# Changing a nanobody against a bacterial T9SS C-terminal target domain-containing protein

The target, a T9SS C-terminal target domain-containing protein (possibly one domain of it): MASVSPNPFNPTAMISYDLPEAADVKLTVYNVAGAEVAQLVNGRRDAGSHVVAFDGSHLASGVYLYKLQAGNLTFTEKMILLK

The starting nanobody (VHH): EVQLVESGGGLVQAGDSLRLSCTASGRTSSILAMAWFRQAPGKEREFVSVIIWAIGYTDYADSVRGRFSISADSAKNTVYLQMNSLKPEDTAVYYCAVGIGTVFPVGDREENYDHWGQGTQVTVSS

Predicted complex (target, then binder):
């Protein structure tokens, strides 16, 4: 459904996700305290494969979570920034 | 501000190769992705290829996959498009484009790219 590459990343990551059908997509990055630190996608996307590039140079090294919401689907996974 | 200068275009025969260059200057540290688009006479500008600058991910339009190759030289702030096995259908003005910021939706949509070069003409005769 979604993946990050590389992981750990320094400081740039690619997040790939697949949509089985067109949907409104929200892809958000949170720190471990639950605070939103970045919004990577917020809008309508067609079915198929998608890629977003993210530069984490302004963030501290550590564990982050990304959350993909697309239609009724929710996917959450961690990613690790190692500067 | 980022400025982009394309070079390397020209007139070639079908089956020949060309290498295009696009050199970025100015605030280049904010570039996340660089891409090539092209516009043939009477057609809309279409996506050719993209590279995510720092990690080397590449993608291509189906019409050029296997024939064209995008690469980057970060020390020179330059992206290249190696075009092999050229066809008359590849005749177009080729434009370099960049995506800037901390987040960039990588893909084939022109509206996602922030700055554009002036273009370089490639003509492939049969």

Numbering is sequential along each chain and follows no antibody scheme. The site consists mostly of β-strands. The binder's CDR3 loop forms backbone hydrogen bonds with target V51, A53 and D55, CDR2 covers target T12, M14, V51 and A53, and CDR1 also meets A53.

All structures and binding outcomes here are model predictions, not experimental findings. Each variant is compared with the template, the best design so far, which is initially the starting nanobody.

## Variant 1: V103A

Binder V103, in CDR3, packs against target L40. How does alanine fare there?

Result: The variant ranks lower and has no reliable pose. Trimming the side chain probably gives up hydrophobic contact with L40.

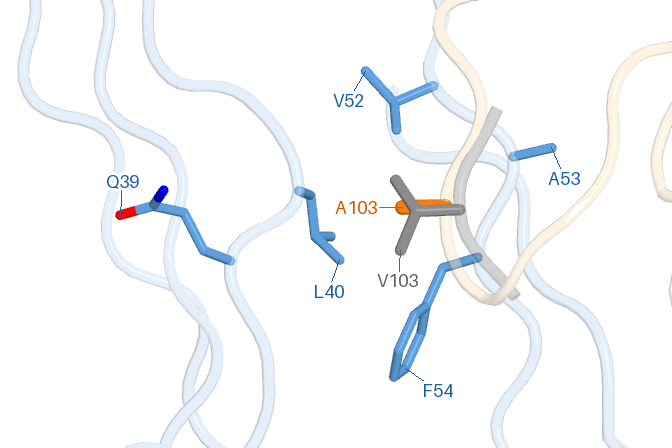
V103A near target L40 and F54, with the old side chain gray, the new one orange and target residues blue. Only one of the repeated predictions is pictured each time, with dashes for its possible hydrogen bonds; only those that persist from model to model count as bonds in the text.

## Variant 2: V106T

In CDR3, V106 rests on target V51, and their backbones hydrogen-bond. What happens with the similarly shaped threonine?

Result: It ranks far lower, with no dependable placement. A hydroxyl in place of a methyl may suit the nonpolar V51 poorly.

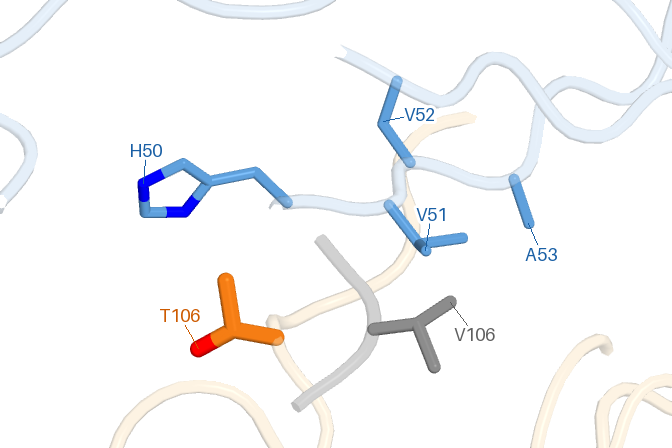
V106T laid onto the template's pose, beside target H50 to A53.

## Variant 3: V106P

What if proline replaces binder V106, with its packing and backbone bond to target V51?

Result: This variant ranks far lower, and its pose is uncertain. Proline lacks an amide hydrogen and restricts the backbone, which could disrupt strand pairing.

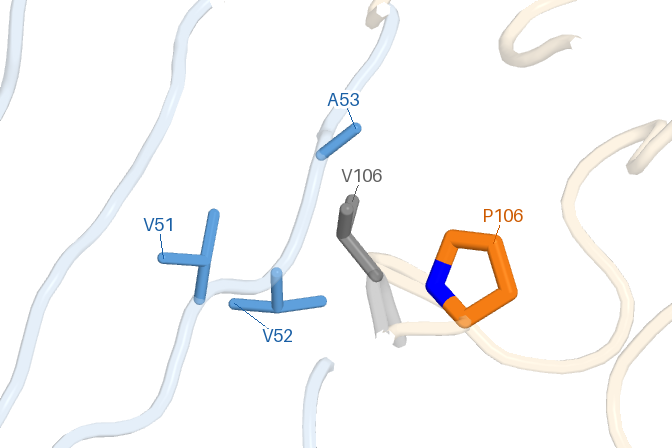
V106P overlaid on the template's pose, with target V51, V52 and A53.

## Variant 4: P105Y

CDR3 residue P105 only grazes target V51 and V52. What does tyrosine do here?

Result: The design ranks higher and becomes the template. Y105 lies against target R45 and hydrogen-bonds to target H50. The gain plausibly comes from a long, polar-tipped aromatic side chain reaching residues that proline cannot.

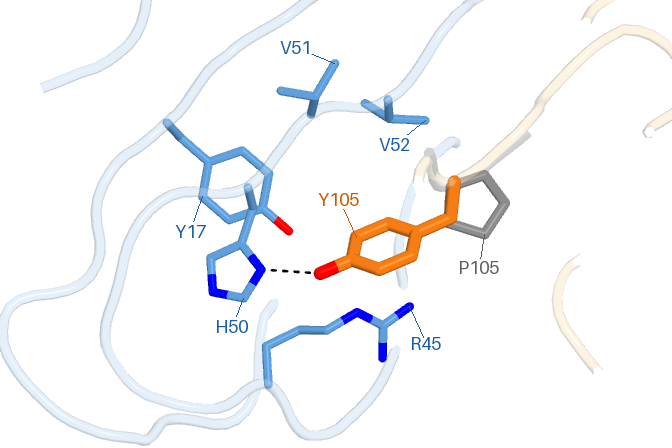
P105Y among target Y17, R45, H50, V51 and V52.

## Variant 5: Y105F

Binder Y105 now meets target R45 and bonds to H50. How does phenylalanine, the same ring without the hydroxyl, compare?

Result: It ranks far lower and yields no trustworthy pose. The hydroxyl appears important, probably through its bond to H50.

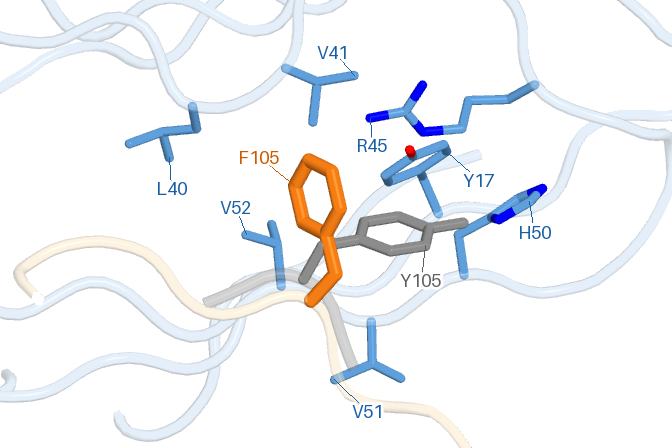
Y105F with nearby target residues, including Y17, R45 and H50.

## Variant 6: T102D

The backbone of T102, in CDR3, hydrogen-bonds to that of target D55. What follows from a change to aspartate?

Result: The variant ranks far lower, without a settled pose. Repulsion between the new carboxylate and D55 is a likely cause.

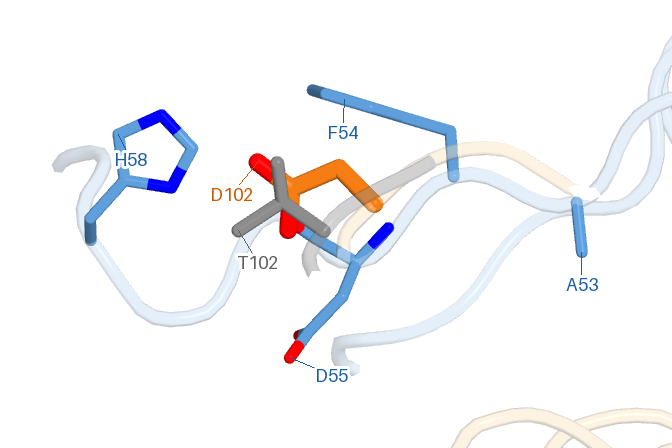
T102D placed on the template's pose, near target D55 and H58.

## Variant 7: F104Y

CDR3 residue F104 pairs its backbone with target A53. What is the effect of adding a hydroxyl to its ring?

Result: The design ranks far lower and cannot be placed reliably. The backbone bond does not explain this, though the hydroxyl may lack room or a polar partner.

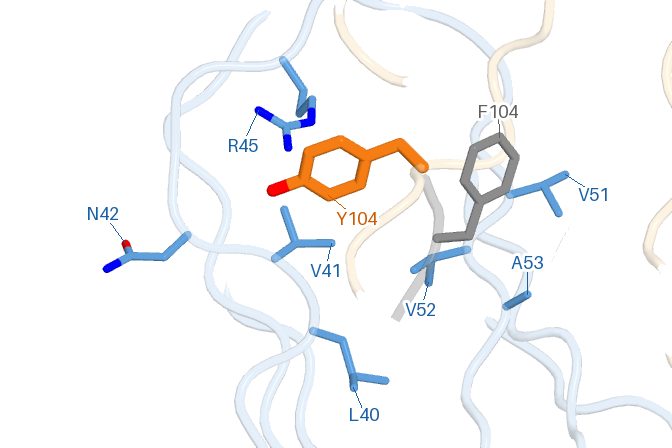
F104Y superimposed on the template's pose, near target L40, V41, R45 and A53.

## Variant 8: V106I

Binder V106 meets target V51 through both backbone and side chain. How does isoleucine, one carbon larger, fare?

Result: It ranks far lower, leaving the pose unresolved. Since isoleucine is also hydrophobic and β-branched, the position may have a tight size limit.

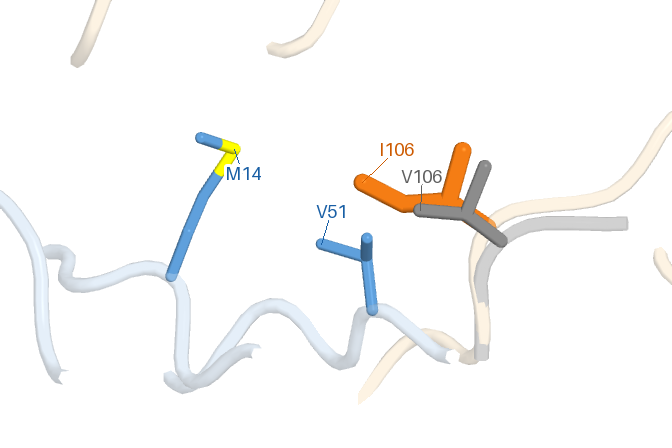
V106I beside target M14 and V51.

## Variant 9: V106K

What happens when lysine takes over from binder V106, the partner of target V51?

Result: The variant ranks far lower, and no convincing pose emerges. A long, charged side chain probably cannot reproduce valine's compact nonpolar fit.

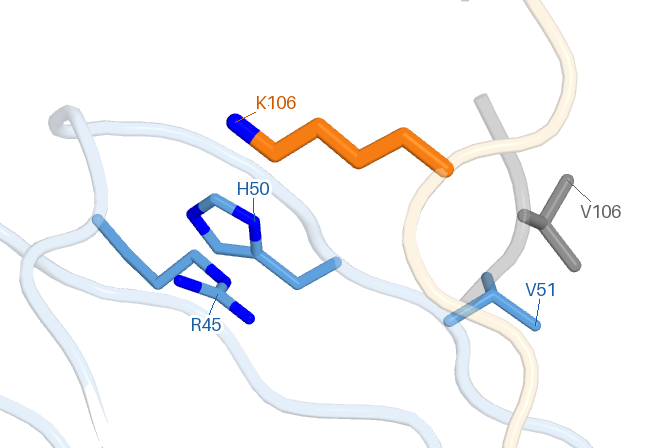
V106K laid onto the template's pose, with target R45, H50 and V51.

## Variant 10: I52M

In CDR2, I52 touches target M14 and A53. How does the unbranched methionine compare?

Result: Methionine ranks far lower, with an uncertain pose. Its longer reach may crowd this part of the interface.

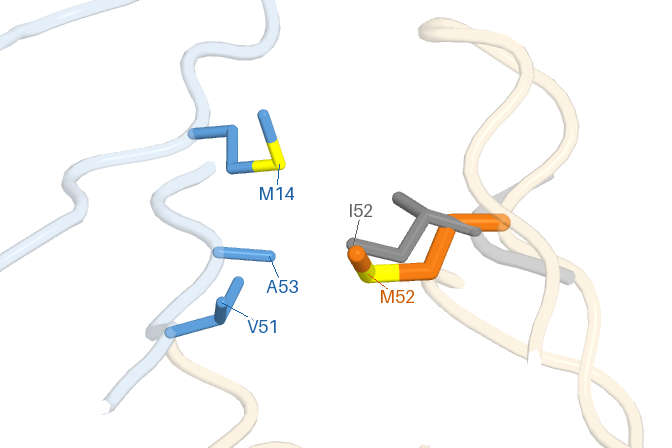
I52M near target M14, V51 and A53.

## Variant 11: Y57N

CDR2 residue Y57 leans on target M14. What does asparagine do in its place?

Result: This design ranks far lower and lacks a reliable pose. Aromatic rings pack well against methionine, and a small polar amide is probably a poor substitute.

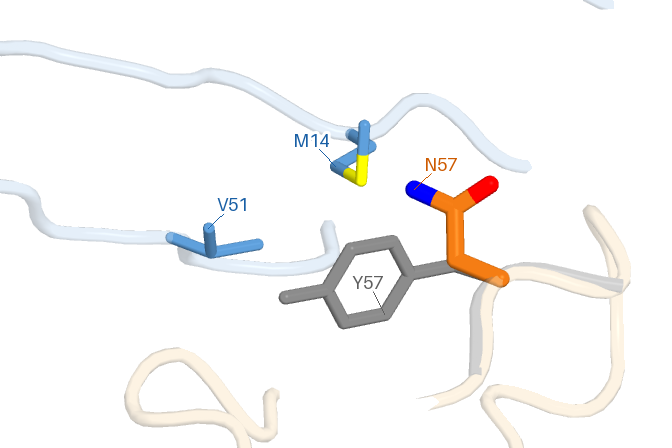
Y57N overlaid on the template's pose, beside target M14 and V51.

## Variant 12: W53E

Binder W53, in CDR2, has no consistent contact with the target. What comes of replacing it with glutamate?

Result: The variant ranks far higher and becomes the template, carrying P105Y+W53E. E53 makes no steady contact either, but other contacts shift. Binder I55 gains packing against target A13, and binder Y105 adds a hydrogen bond to target Y17 and contact with target V41, while binder I52 loses target M14. The effect seems indirect, perhaps through how CDR2 settles, and the contacts leave its cause open.

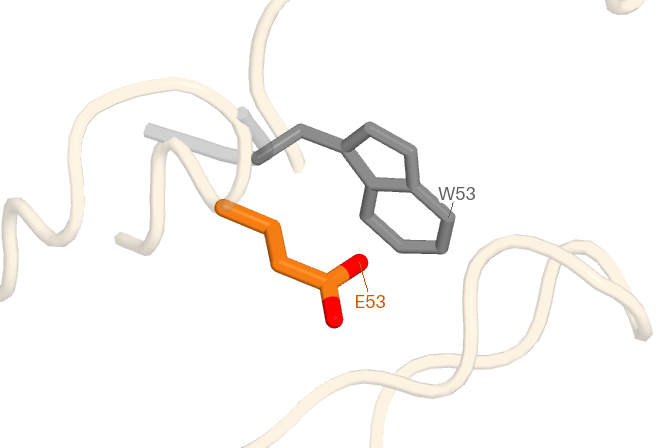
W53E, with no target residue close enough to be drawn.

## Variant 13: V106P

In this template, binder V106 still packs and pairs with target V51. How does proline fare now?

Result: Again it ranks far lower, with no dependable pose. The apparent conflict between proline and backbone pairing persists after W53E.

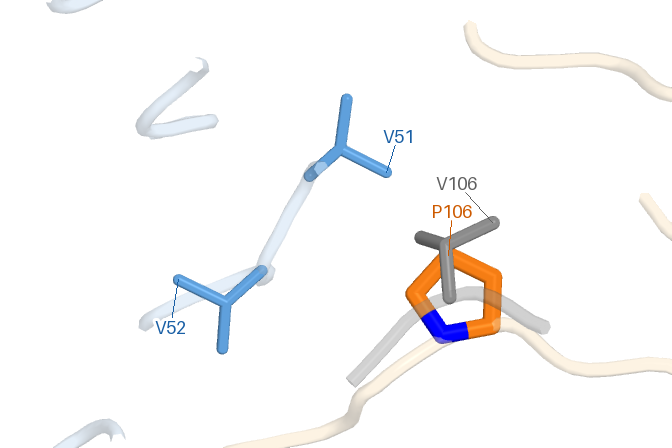
V106P next to target V51 and V52.

## Variant 14: I52S+Y57F

In CDR2, I52 now touches target A53, and Y57 touches target M14. What happens when they become serine and phenylalanine?

Result: The pair ranks higher, and both changes join the template. S52 has no steady target contact, while F57 lies against target M14 and V51. Binder I55 now reaches target A53, and binder V103 reaches target F54. Binder Y105 loses its bond to target Y17 and its contacts with target V41 and V52. A smaller residue at 52 may let its neighbours settle closer, but this variant alone cannot separate the two changes.

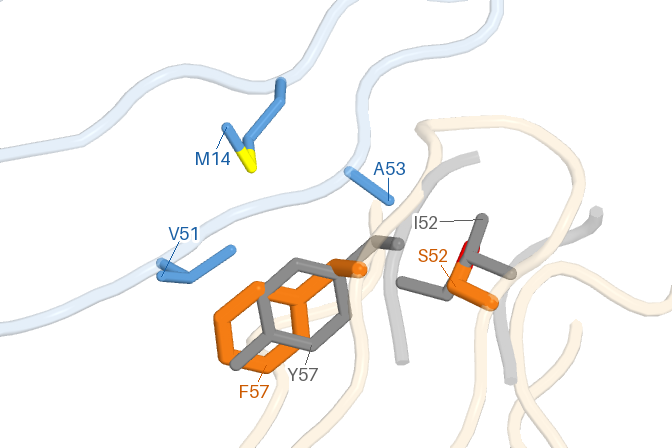
I52S+Y57F with target M14, V51 and A53.

## Variant 15: S52V+V106P

Binder S52 has no lasting target contact, whereas V106 packs and pairs with target V51. How do valine at 52 and proline at 106 fare together?

Result: They rank far lower, and the pose is unresolved. Given its earlier outcomes, V106P could account for the drop, so the effect of S52V remains unknown.

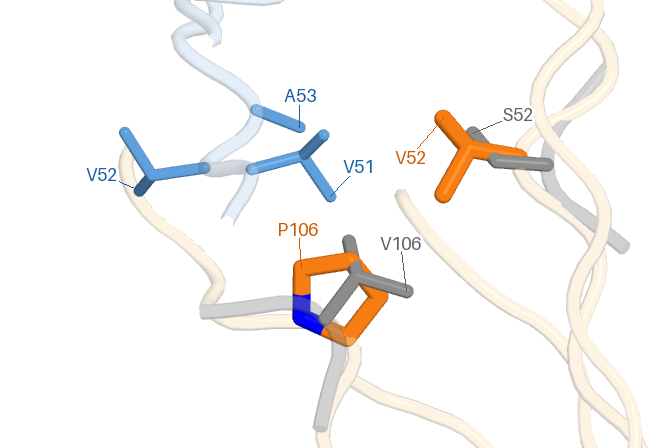
S52V+V106P with target V51, V52 and A53.

## Variant 16: F57Y

Binder F57 sits against target M14 and V51. What does restoring tyrosine do?

Result: The variant ranks about the same, and the template keeps F57. Y57 touches the same residues, suggesting that the ring matters and the hydroxyl hardly does. This points to I52S as the likely source of the gain in variant 14.

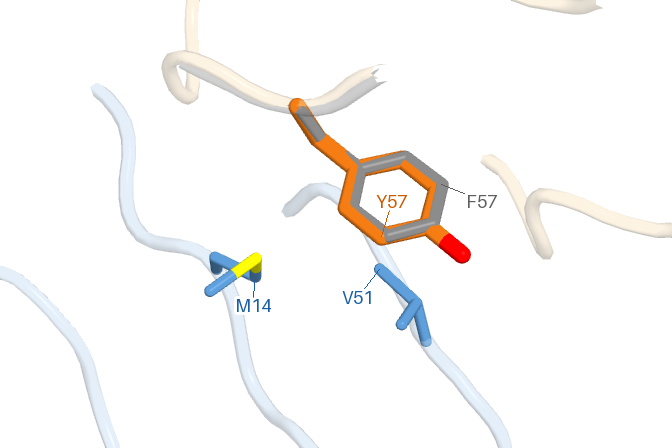
F57Y beside target M14 and V51.

## Variant 17: T102D

Binder T102 bonds to the backbone of target D55 and, in this template, touches target H58. How does aspartate fare in this setting?

Result: Once more it ranks far lower, without a credible pose. This fits the idea that negative charge is unwelcome beside D55.

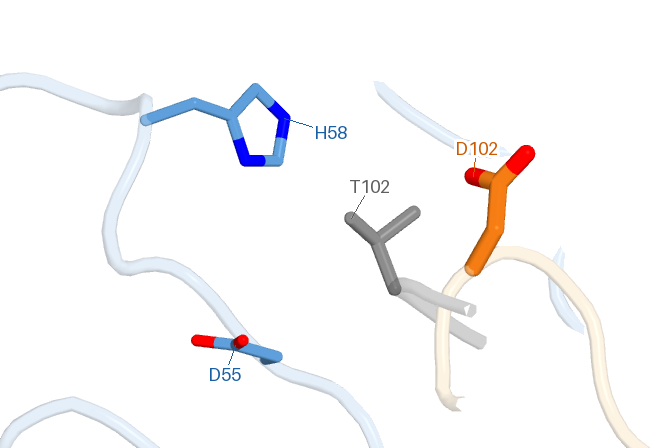
T102D placed on the template's pose, with target D55 and H58.

## Variant 18: L32I

In CDR1, L32 packs against target A53. What happens with its isomer, isoleucine?

Result: The design ranks far lower, although I32 still touches A53. The contacts do not explain the drop; branching nearer the backbone may disturb the loop.

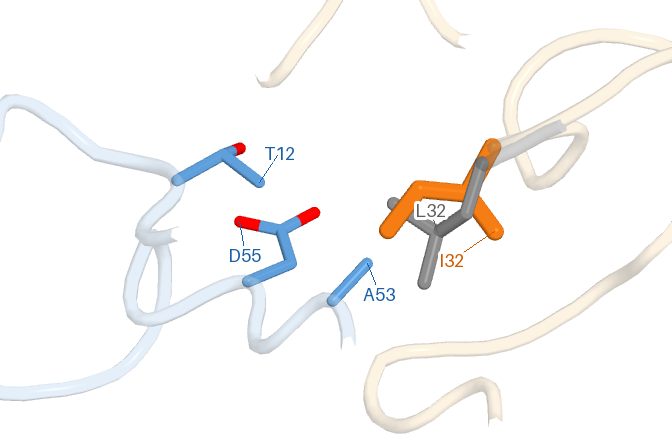
L32I near target T12, A53 and D55.

## Variant 19: F57Y+V106P

Binder F57 contacts target M14 and V51, and binder V106 packs and pairs with V51. What follows from changing them to tyrosine and proline?

Result: The combination ranks far lower and has no reliable placement. F57Y alone is roughly neutral, so proline is the probable cause.

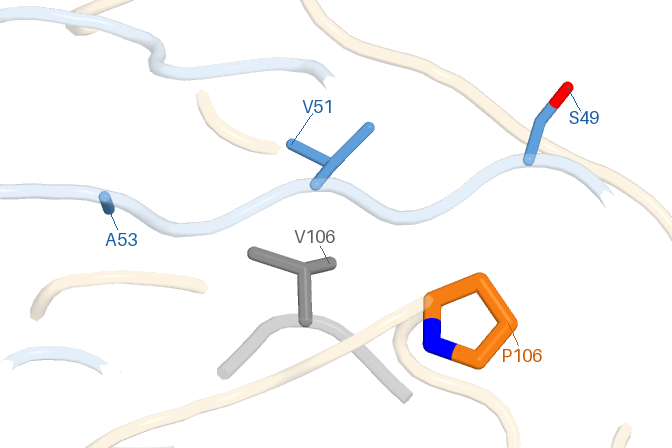
The V106P change, laid onto the template's pose, with target S49, V51 and A53.

## The final design

The best design is variant 14, which carries I52S+W53E+Y57F+P105Y. It ranks far higher than the starting nanobody, and its interface is predicted with confidence.

Its sequence: EVQLVESGGGLVQAGDSLRLSCTASGRTSSILAMAWFRQAPGKEREFVSVISEAIGFTDYADSVRGRFSISADSAKNTVYLQMNSLKPEDTAVYYCAVGIGTVFYVGDREENYDHWGQGTQVTVSS

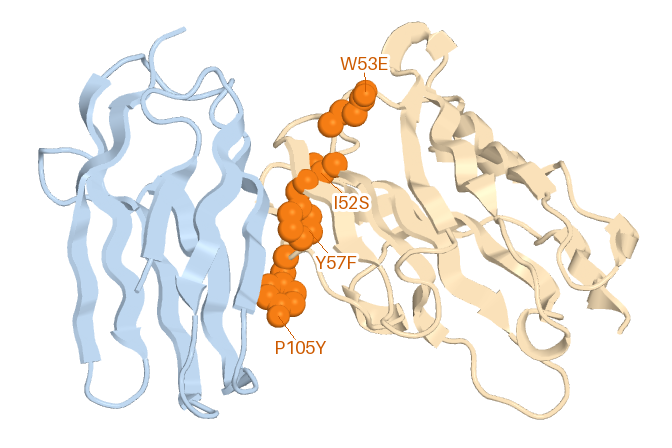
The final complex, with the target pale blue, the binder pale orange and the side chains of I52S+W53E+Y57F+P105Y as orange spheres.

## What this target wants from a binder

The predictions favor a CDR3 that runs alongside the target strand, with binder T102, F104 and V106 bonding to the backbones of target D55, A53 and V51. Between them, they favor valine at 103 against target L40 and F54, and tyrosine at 105 to pack against target R45 and hydrogen-bond to H50.

Elsewhere, the preferred contacts are largely nonpolar: binder L32 on target A53, and either phenylalanine or tyrosine at 57 over target M14 and V51. Binder A54 and I55 cover the area around target T12, though neither is varied. Small serine at 52 and glutamate at 53 appear to help without steadily touching the target.

The predictions argue against aspartate at 102, alanine at 103, methionine at 52, asparagine at 57, and proline, threonine or lysine at 106. Chemical similarity is no guarantee at this site, since L32I, F104Y, Y105F and V106I all rank far lower.